Biochemist: What catches my eye on this target is an arginine on one of its strands, which the binder meets with a glutamate. The target is an AMP-binding enzyme from Pseudomonas, perhaps just one domain of it: GRADQQVKLRGFRIELGEIEARLGECPGVRDAAVIVREDAPGDKRLVAYFTGQVPIIGELHERLQGVLPDYMLPSAYVRLDALPLTANGKLDRRALPQPGSEALVSRAFEAPQGEI
The binder is a nanobody, and this is the design we start from: DVQLVESGGGLVQAGGSLRLSCAASGFTFSDSNMYWGRQAPGKGREWVSGITSDGSNTAYASSVKGRFTISRDNAKNTLYLQMNNLKPEDTALYYCVKEDTTYYEPGKYEVIRFYWGQGTQVTVSS

A model of the two together, with the target as the first chain:
Amino acid sequence: GRADQQVKLRGFRIELGEIEARLGECPGVRDAAVIVREDAPGDKRLVAYFTGQVPIIGELHERLQGVLPDYMLPSAYVRLDALPLTANGKLDRRALPQPGSEALVSRAFEAPQGEI
Amino acid sequence: DVQLVESGGGLVQAGGSLRLSCAASGFTFSDSNMYWGRQAPGKGREWVSGITSDGSNTAYASSVKGRFTISRDNAKNTLYLQMNNLKPEDTALYYCVKEDTTYYEPGKYEVIRFYWGQGTQVTVSS
Repeated sequence: GRADQQVKLRGFRIELGEIEARLGECPGVRDAAVIVREDAPGDKRLVAYFTGQVPIIGELHERLQGVLPDYMLPSAYVRLDALPLTANGKLDRRALPQPGSEALVSRAFEAPQGEI
Repeated sequence: DVQLVESGGGLVQAGGSLRLSCAASGFTFSDSNMYWGRQAPGKGREWVSGITSDGSNTAYASSVKGRFTISRDNAKNTLYLQMNNLKPEDTALYYCVKEDTTYYEPGKYEVIRFYWGQGTQVTVSS
């Protein structure tokens, strides 16, 4: 991957492009992008964005588990109709939606989830 | 409140069978894709099997394919895992897992996360 797609998360060096490539190999996935988000201070998480028809999302996760170490696995998956693009037709990573950023729409709290 | 209550675990000899159940409440069960996951001693959690909300599609981890069968009964809000030809490496805490999907700007995007239950222990002796 390119150096600008490499991040350090919880002491691990992570090539985002490798995660993206593995997602792109999954049946039903058209496009994929992975970023680290810090939507709350100090809380950095891997988030996978994808397009395409994937009827069972857990299959994406299983396929990544087979080829990536646990620390490279996304904590959330976001399905989009299309990845956002800049005027030049390149992926606009800054336009990727925040998981849970629509709290005003839903007002939902995250259900209690174990430490995973 | 979402509740996932697993049952049916126990001690079984290698080659044996068990049927796990998950009673679900606090959400519309028939609208959710559901999964089984597991965690063996000293290992991370792993995905085992998944089933779509209407039961039309199923998928399995390669390690269990052909031996385990996921099913659901939407009238009873219950998820099942039939486990046949069990092996010692199947020893784990087995979790019922709900897909937790939030829809934003209707039809535009969705965020998918997983909610794990408390688990039921399966121990396979050699």
Which residues make that meeting, and what surrounds it?

Structural biologist: The arginine is the target's R79. The binder's E110, in CDR3, forms a salt bridge with it, and the two residues also hydrogen-bond backbone to backbone. Around that pair, the binder's Y109 lies against V78, L80 and P97, and its I112 against F50, I57 and Y77. Y35 of CDR1 covers I56 and G58 and hydrogen-bonds to the backbone of I57 and G58. Less comfortably, the binder's R113 sits near the target's R45, positive beside positive. All of this, structures and outcomes alike, is computed; nothing has been tested in the laboratory.

Biochemist: Take the first step, G50F in CDR2 with R113K in CDR3. Are these mutations harmful or helpful to the complex?

Structural biologist: Harmful, by prediction, so the starting design remains the running best. G50 only just reaches the target's I56, and R113 faces the target's R45. The model gives no reliable placement for the new side chains, so their contacts can't be read. Lysine keeps the positive charge, and I would infer that a large ring is a poor fit where glycine sat. The two changes can't be separated.

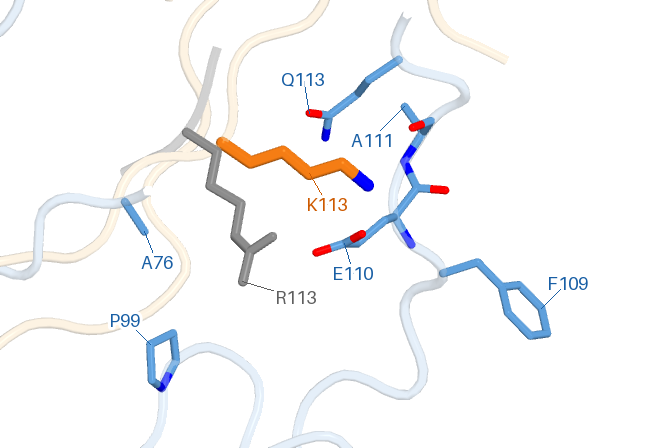
R113K laid onto the earlier design's pose, with the old side chain in gray, the new one in orange and target residues including A76, P99 and F109 in blue. Here and below, any dashes link polar atoms that lie close in one sampled model; the description keeps to bonds found in a majority of the models.

Biochemist: For my notes, a short answer on K108L, in CDR3: what is its expected effect on binding?

Structural biologist: Expected to have no real effect, and the running best is kept unchanged. K108 lies at the margin, only grazing the target's L80 and D81. Leucine gives up the positive charge, but its position is not predicted with confidence. A side chain that does so little probably has little to lose.

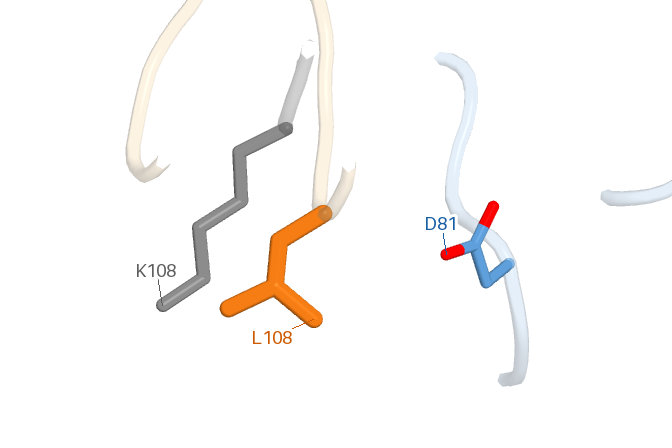
K108L beside the target's D81.

Biochemist: The next step combines Y35R, G107R and R113Y. How do they alter the way the binder recognises the target?

Structural biologist: Recognition worsens in the prediction, and the starting design still leads. Y35 had its packing and hydrogen bonds around I56 to G58, G107 was merely close to D81, and R113 was the residue facing the target's R45. Tyrosine removes that last positive charge, while the other two mutations each add one. None of the three new side chains is placed reliably, so the contacts don't explain the loss or say which change causes it.

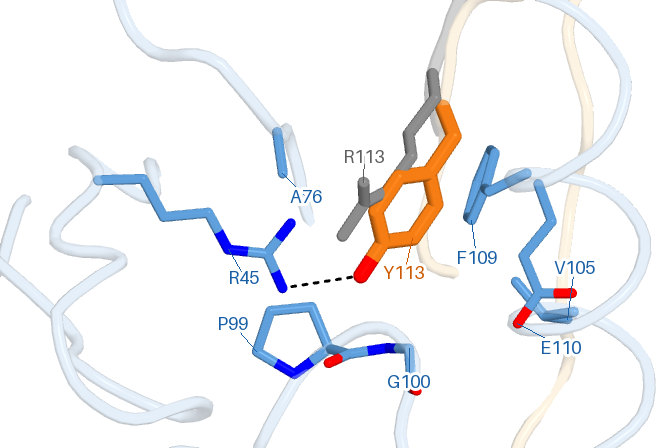
R113Y with the target's R45, A76, P99 and neighbouring residues.

Biochemist: Now G50Y, G107L and Y109L together. Does this variant show enhanced affinity over the running best?

Structural biologist: No, diminished, according to the model, and it is set aside. G50 and G107 had only marginal contact, with I56 and D81 respectively. Y109 was doing more, lying against V78, L80 and P97. Leucine is also greasy but has no aromatic ring, and losing that ring is a plausible cost. It stays an inference, since three changes came together and the new contacts are unclear.

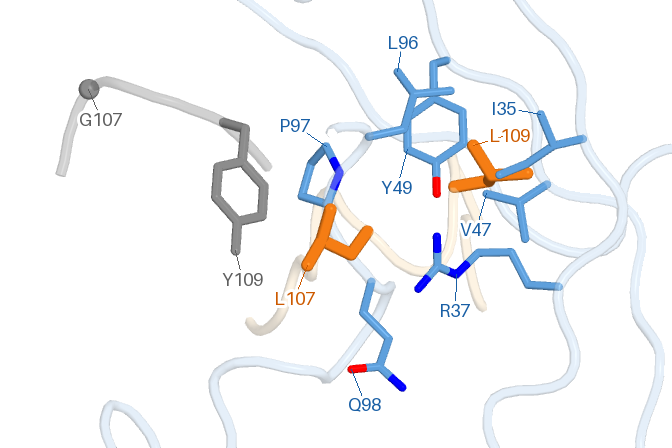
Y109L and G107L laid onto the earlier design's pose, near the target's V47, Y49, L96 and P97.

Biochemist: Position 109 changes again in the next step, to glutamate: T58R, Y109E and I112M. In which direction do they push binding?

Structural biologist: Downward, in the prediction, so we still stand at the starting design. T58 is a CDR2 residue with slight contact to I56. I112 packs on F50, I57 and Y77, and pairs with Y77 through the backbone. The modelled new side chains can't be trusted in detail. The likeliest problem is Y109E, which would put a negative charge against the apolar V78, L80 and P97, though the other two may contribute.

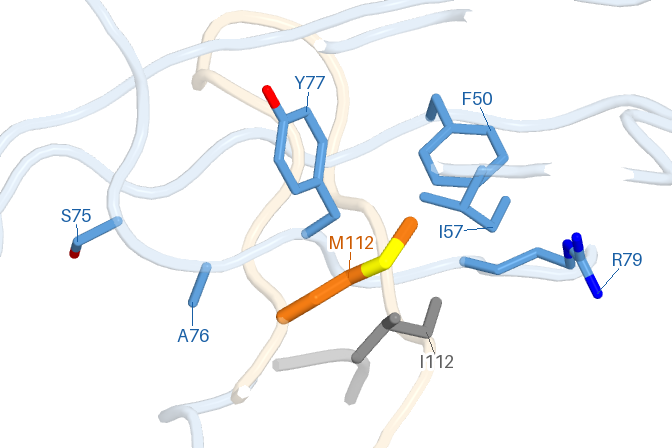
I112M laid onto the earlier design's pose, with the target's F50, I57 and Y77 among the residues drawn.

Biochemist: Then Y109F with R113E. Is this pair expected to increase the affinity of the binder for the target?

Structural biologist: Yes, an increase is expected, and both mutations are carried forward in a new running best. F109 keeps the packing of the old tyrosine on V78, L80 and P97. E113 now packs on A103, while the binder's Y104 lets go of the target's E102. A likely reason for the gain is that a negative side chain replaces the positive one near the target's R45. Still, the pair was tried together, so neither mutation can claim the credit.

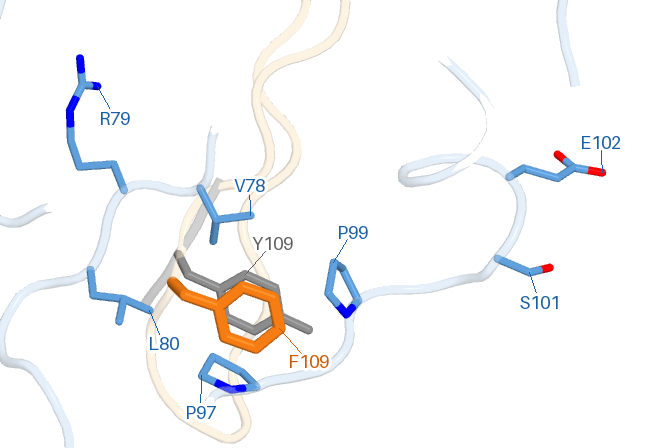
Y109F with the target's V78, L80 and P97 among the residues drawn.

Biochemist: On top of that comes a single mutation, Y35N. Harmful or helpful?

Structural biologist: Helpful, the model predicts, and N35 joins the running best. That is surprising at first, because asparagine hardly touches I56 and G58, and the tyrosine's packing and hydrogen bond to the I57 backbone are gone. But the pose shifts. The binder's E99 now packs on I57 and hydrogen-bonds to its backbone, and F114 packs on G58. In exchange, Y104 loses its hydrogen bond to the G100 backbone, I112 its packing on F50, and E113 its packing on A103. The smaller side chain may simply make room for E99.

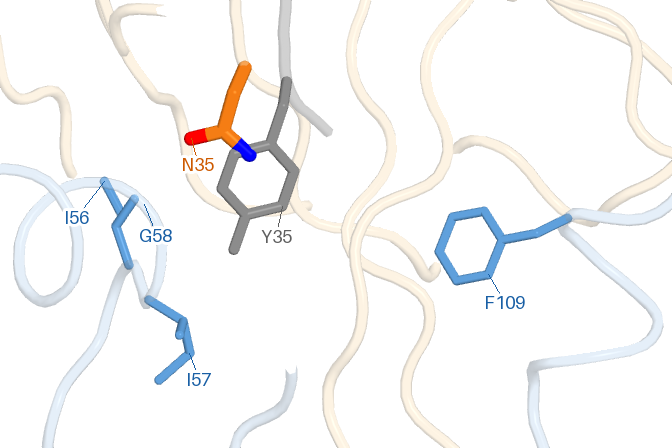
Y35N with the target's I56, I57, G58 and F109.

Biochemist: Back to position 50, with the smallest possible addition, G50A alone. What is the expected effect on binding?

Structural biologist: Expected to diminish binding, so G50 stays. A50 touches I56 as lightly as glycine did, and A59 even gains packing there. Elsewhere, though, N33 loses its hydrogen bond to the P55 backbone, T52 its packing on P55, and the binder's F109 its packing on P99. Even one extra methyl group may be enough to disturb this tight spot.

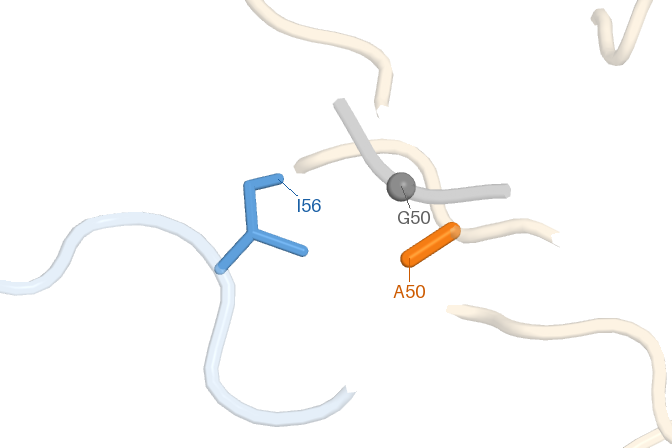
G50A beside the target's I56.

Biochemist: The next step is T52S and S53W in CDR2 with T102I in CDR3. How do they change recognition of the target?

Structural biologist: Recognition worsens, by prediction, and the running best holds. S52 keeps only a trace of the packing T52 had on P55 and I56. W53 finds no steady partner on the target, and neither does I102. With the shifted pose, the binder's W116 gains packing on the target's F109. Against that, the binder's F109 leaves P99, F114 leaves Y77, and E113 loses its salt bridge with the target's R45. Losing that charge pair is a likely part of the cost, whichever mutation is behind it.

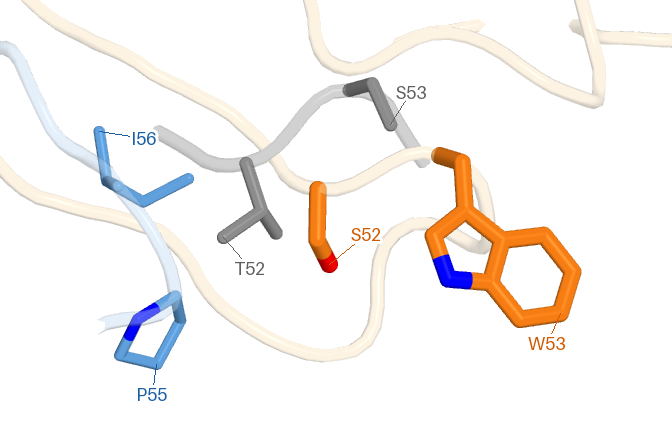
T52S and S53W near the target's P55 and I56.

Biochemist: Now three CDR3 mutations, Y104P, E110M and V111I, which bring us back to R79. Is affinity enhanced over the running best?

Structural biologist: No, diminished, in the model's view, and none is kept. M110 still packs on R79 and keeps the backbone pairing, but the salt bridge is gone. P104 loses Y104's packing on P99, while I111 keeps P99 and adds V78. The pose moves too, costing contacts from F109 to P99, I112 to Y77 and F114 to G58. The missing negative charge opposite R79 probably matters, but the step doesn't isolate it.

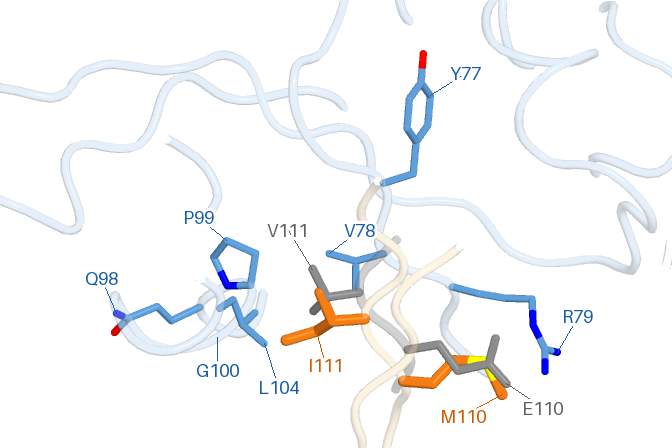
V111I and E110M with the target's Y77, V78, R79 and P99 among the residues drawn.

Biochemist: Which way does the next pair, E99Q and Y104F, push binding?

Structural biologist: Downward, as predicted, so E99 and Y104 remain. Q99 still packs on I57 but loses the hydrogen bonds E99 made to the backbone of I57 and G58. F104 gives up P99 and only brushes A103. I112 regains packing on F50, which evidently doesn't compensate. The lost hydrogen bonds are a reasonable explanation, though Y104F may share the blame.

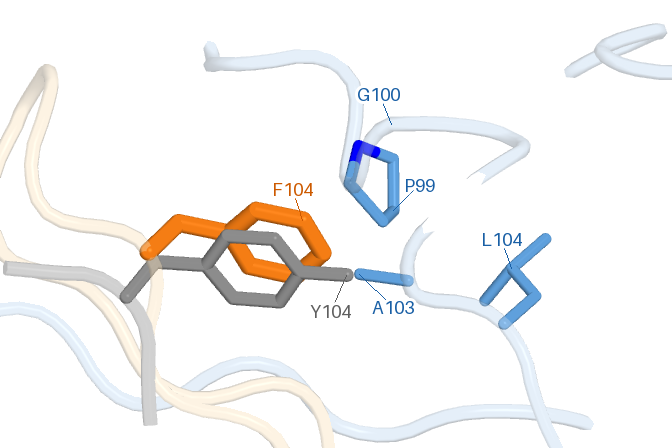
Y104F with the target's P99, G100, A103 and L104.

Biochemist: E99Q returns in the next step, now with N57I and E113R. Is an increase in affinity expected?

Structural biologist: No; a decrease is expected, and the running best doesn't change. I57 does gain packing on the target's P55, and Q99 this time keeps its hydrogen bond to the I57 backbone, though not the one to G58. R113, however, has no steady contact, where E113 had a salt bridge with the target's R45 and packing on A76. In the shifted pose W47 gains I56 and I112 gains F50, while Y104 and F109 lose P99 and F114 loses G58. Putting a positive charge back near R45 is the probable weak point, though the step doesn't isolate it.

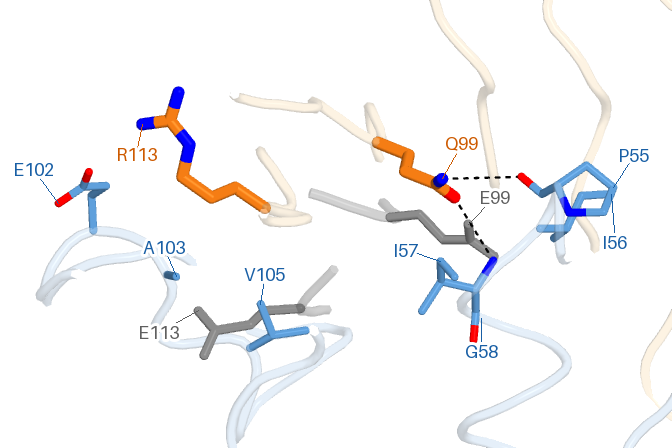
E99Q and E113R with target residues including I57, G58, A103 and V105.

Biochemist: N57I also appears in the following step, with T52N and Y115K. Harmful or helpful?

Structural biologist: Helpful, by prediction, and all three mutations enter the running best. I57 packs on P55, where N57 had only grazed I56. N52 touches P55 and I56 more lightly than T52 did, and position 115 has no steady target contact before or after. The pose shifts again. Apolar isoleucine against proline is a sensible source of the gain, but the three mutations were not tested apart.

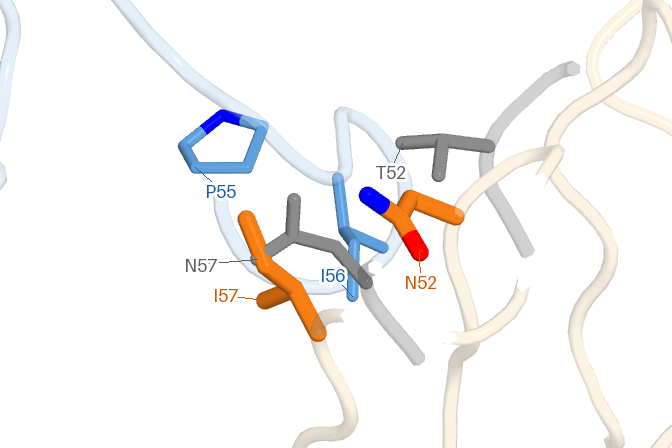
T52N and N57I with the target's P55 and I56.

Biochemist: G50L is next, alone. What effect on binding is expected?

Structural biologist: Expected to diminish binding, and by a large margin, so glycine stays. The model can't settle where the leucine goes, so there are no new contacts to interpret. Bulk at a position that only just reaches I56 is the natural suspect.

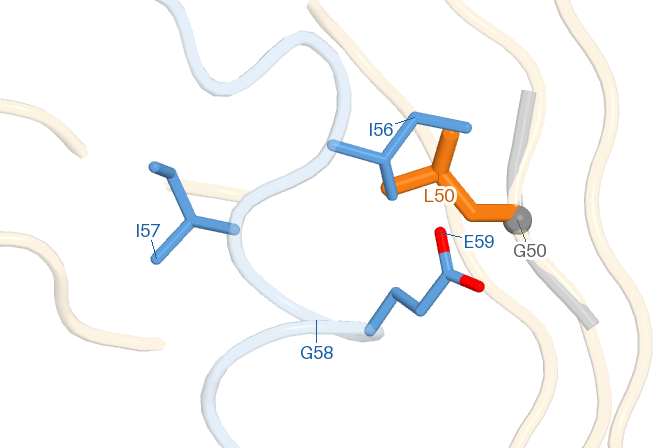
G50L laid onto the earlier design's pose, with the target's I56, I57, G58 and E59.

Biochemist: And Y104S with F109S: how do they alter recognition?

Structural biologist: Recognition worsens greatly, the model predicts, and both are rejected. S109 only skims R79 and L80, where F109 packed on V78, L80 and P97. S104 has no steady contact, though Y104 was barely touching G100 anyway. The pose shifts: A59 gains I56, but E99 loses its hydrogen bond to the G58 backbone and F114 loses G58 and H61. A small polar side chain probably can't replace the ring at 109, although the two mutations were made together.

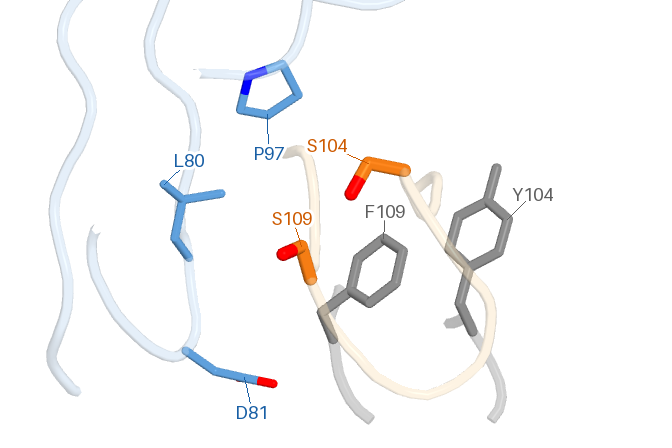
F109S and Y104S, with the old binder laid onto the new pose, near the target's L80, D81 and P97.

Biochemist: So which design comes out best overall?

Structural biologist: The one reached with T52N, N57I and Y115K, which also carries Y109F, R113E and Y35N. It is predicted to be far better than the start, with moderate confidence in its interface. Its sequence is: DVQLVESGGGLVQAGGSLRLSCAASGFTFSDSNMNWGRQAPGKGREWVSGINSDGSITAYASSVKGRFTISRDNAKNTLYLQMNNLKPEDTALYYCVKEDTTYYEPGKFEVIEFKWGQGTQVTVSS

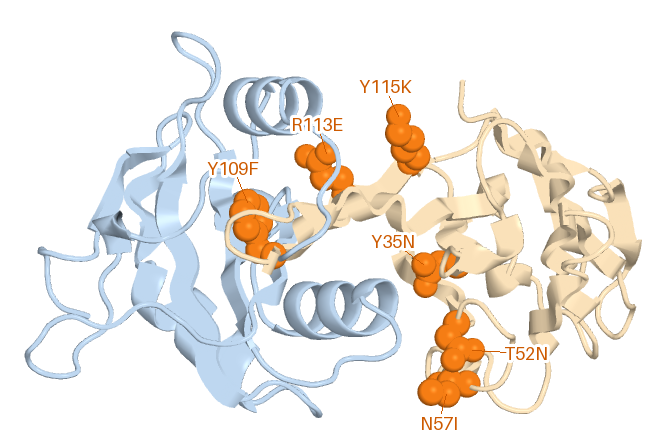
The whole final complex, with the target in pale blue, the binder in pale orange and the side chains that differ from the start as orange spheres.

Biochemist: What, then, does this target want from a binder?

Structural biologist: The predictions favor opposite charge at its two arginines: glutamate at 110 for R79 and glutamate at 113 for the target's R45. Lysine, arginine and tyrosine at 113 all appeared in losing combinations. Between V78, L80 and P97 they favor an aromatic ring at 109. Phenylalanine sits in the best design, while leucine, glutamate and serine all came with losses, never alone.

Near I57 and G58, they favor glutamate at 99, with its hydrogen bonds to the backbone, and small asparagine at 35 rather than tyrosine; that last swap is one of the few tested alone. I112 and F114 add apolar packing on I57 and Y77, and W47 covers G58, E59 and E62. At 57, isoleucine suits P55, but it appeared in one losing combination as well as the winning one, so it can't carry a design by itself.

The clearest thing to avoid is any side chain at position 50. Alanine and leucine each hurt alone, leucine badly, and phenylalanine and tyrosine were in losing combinations. Beyond that, avoid positive charge near the target's R45, and charged or small polar groups against the V78, L80 and P97 patch.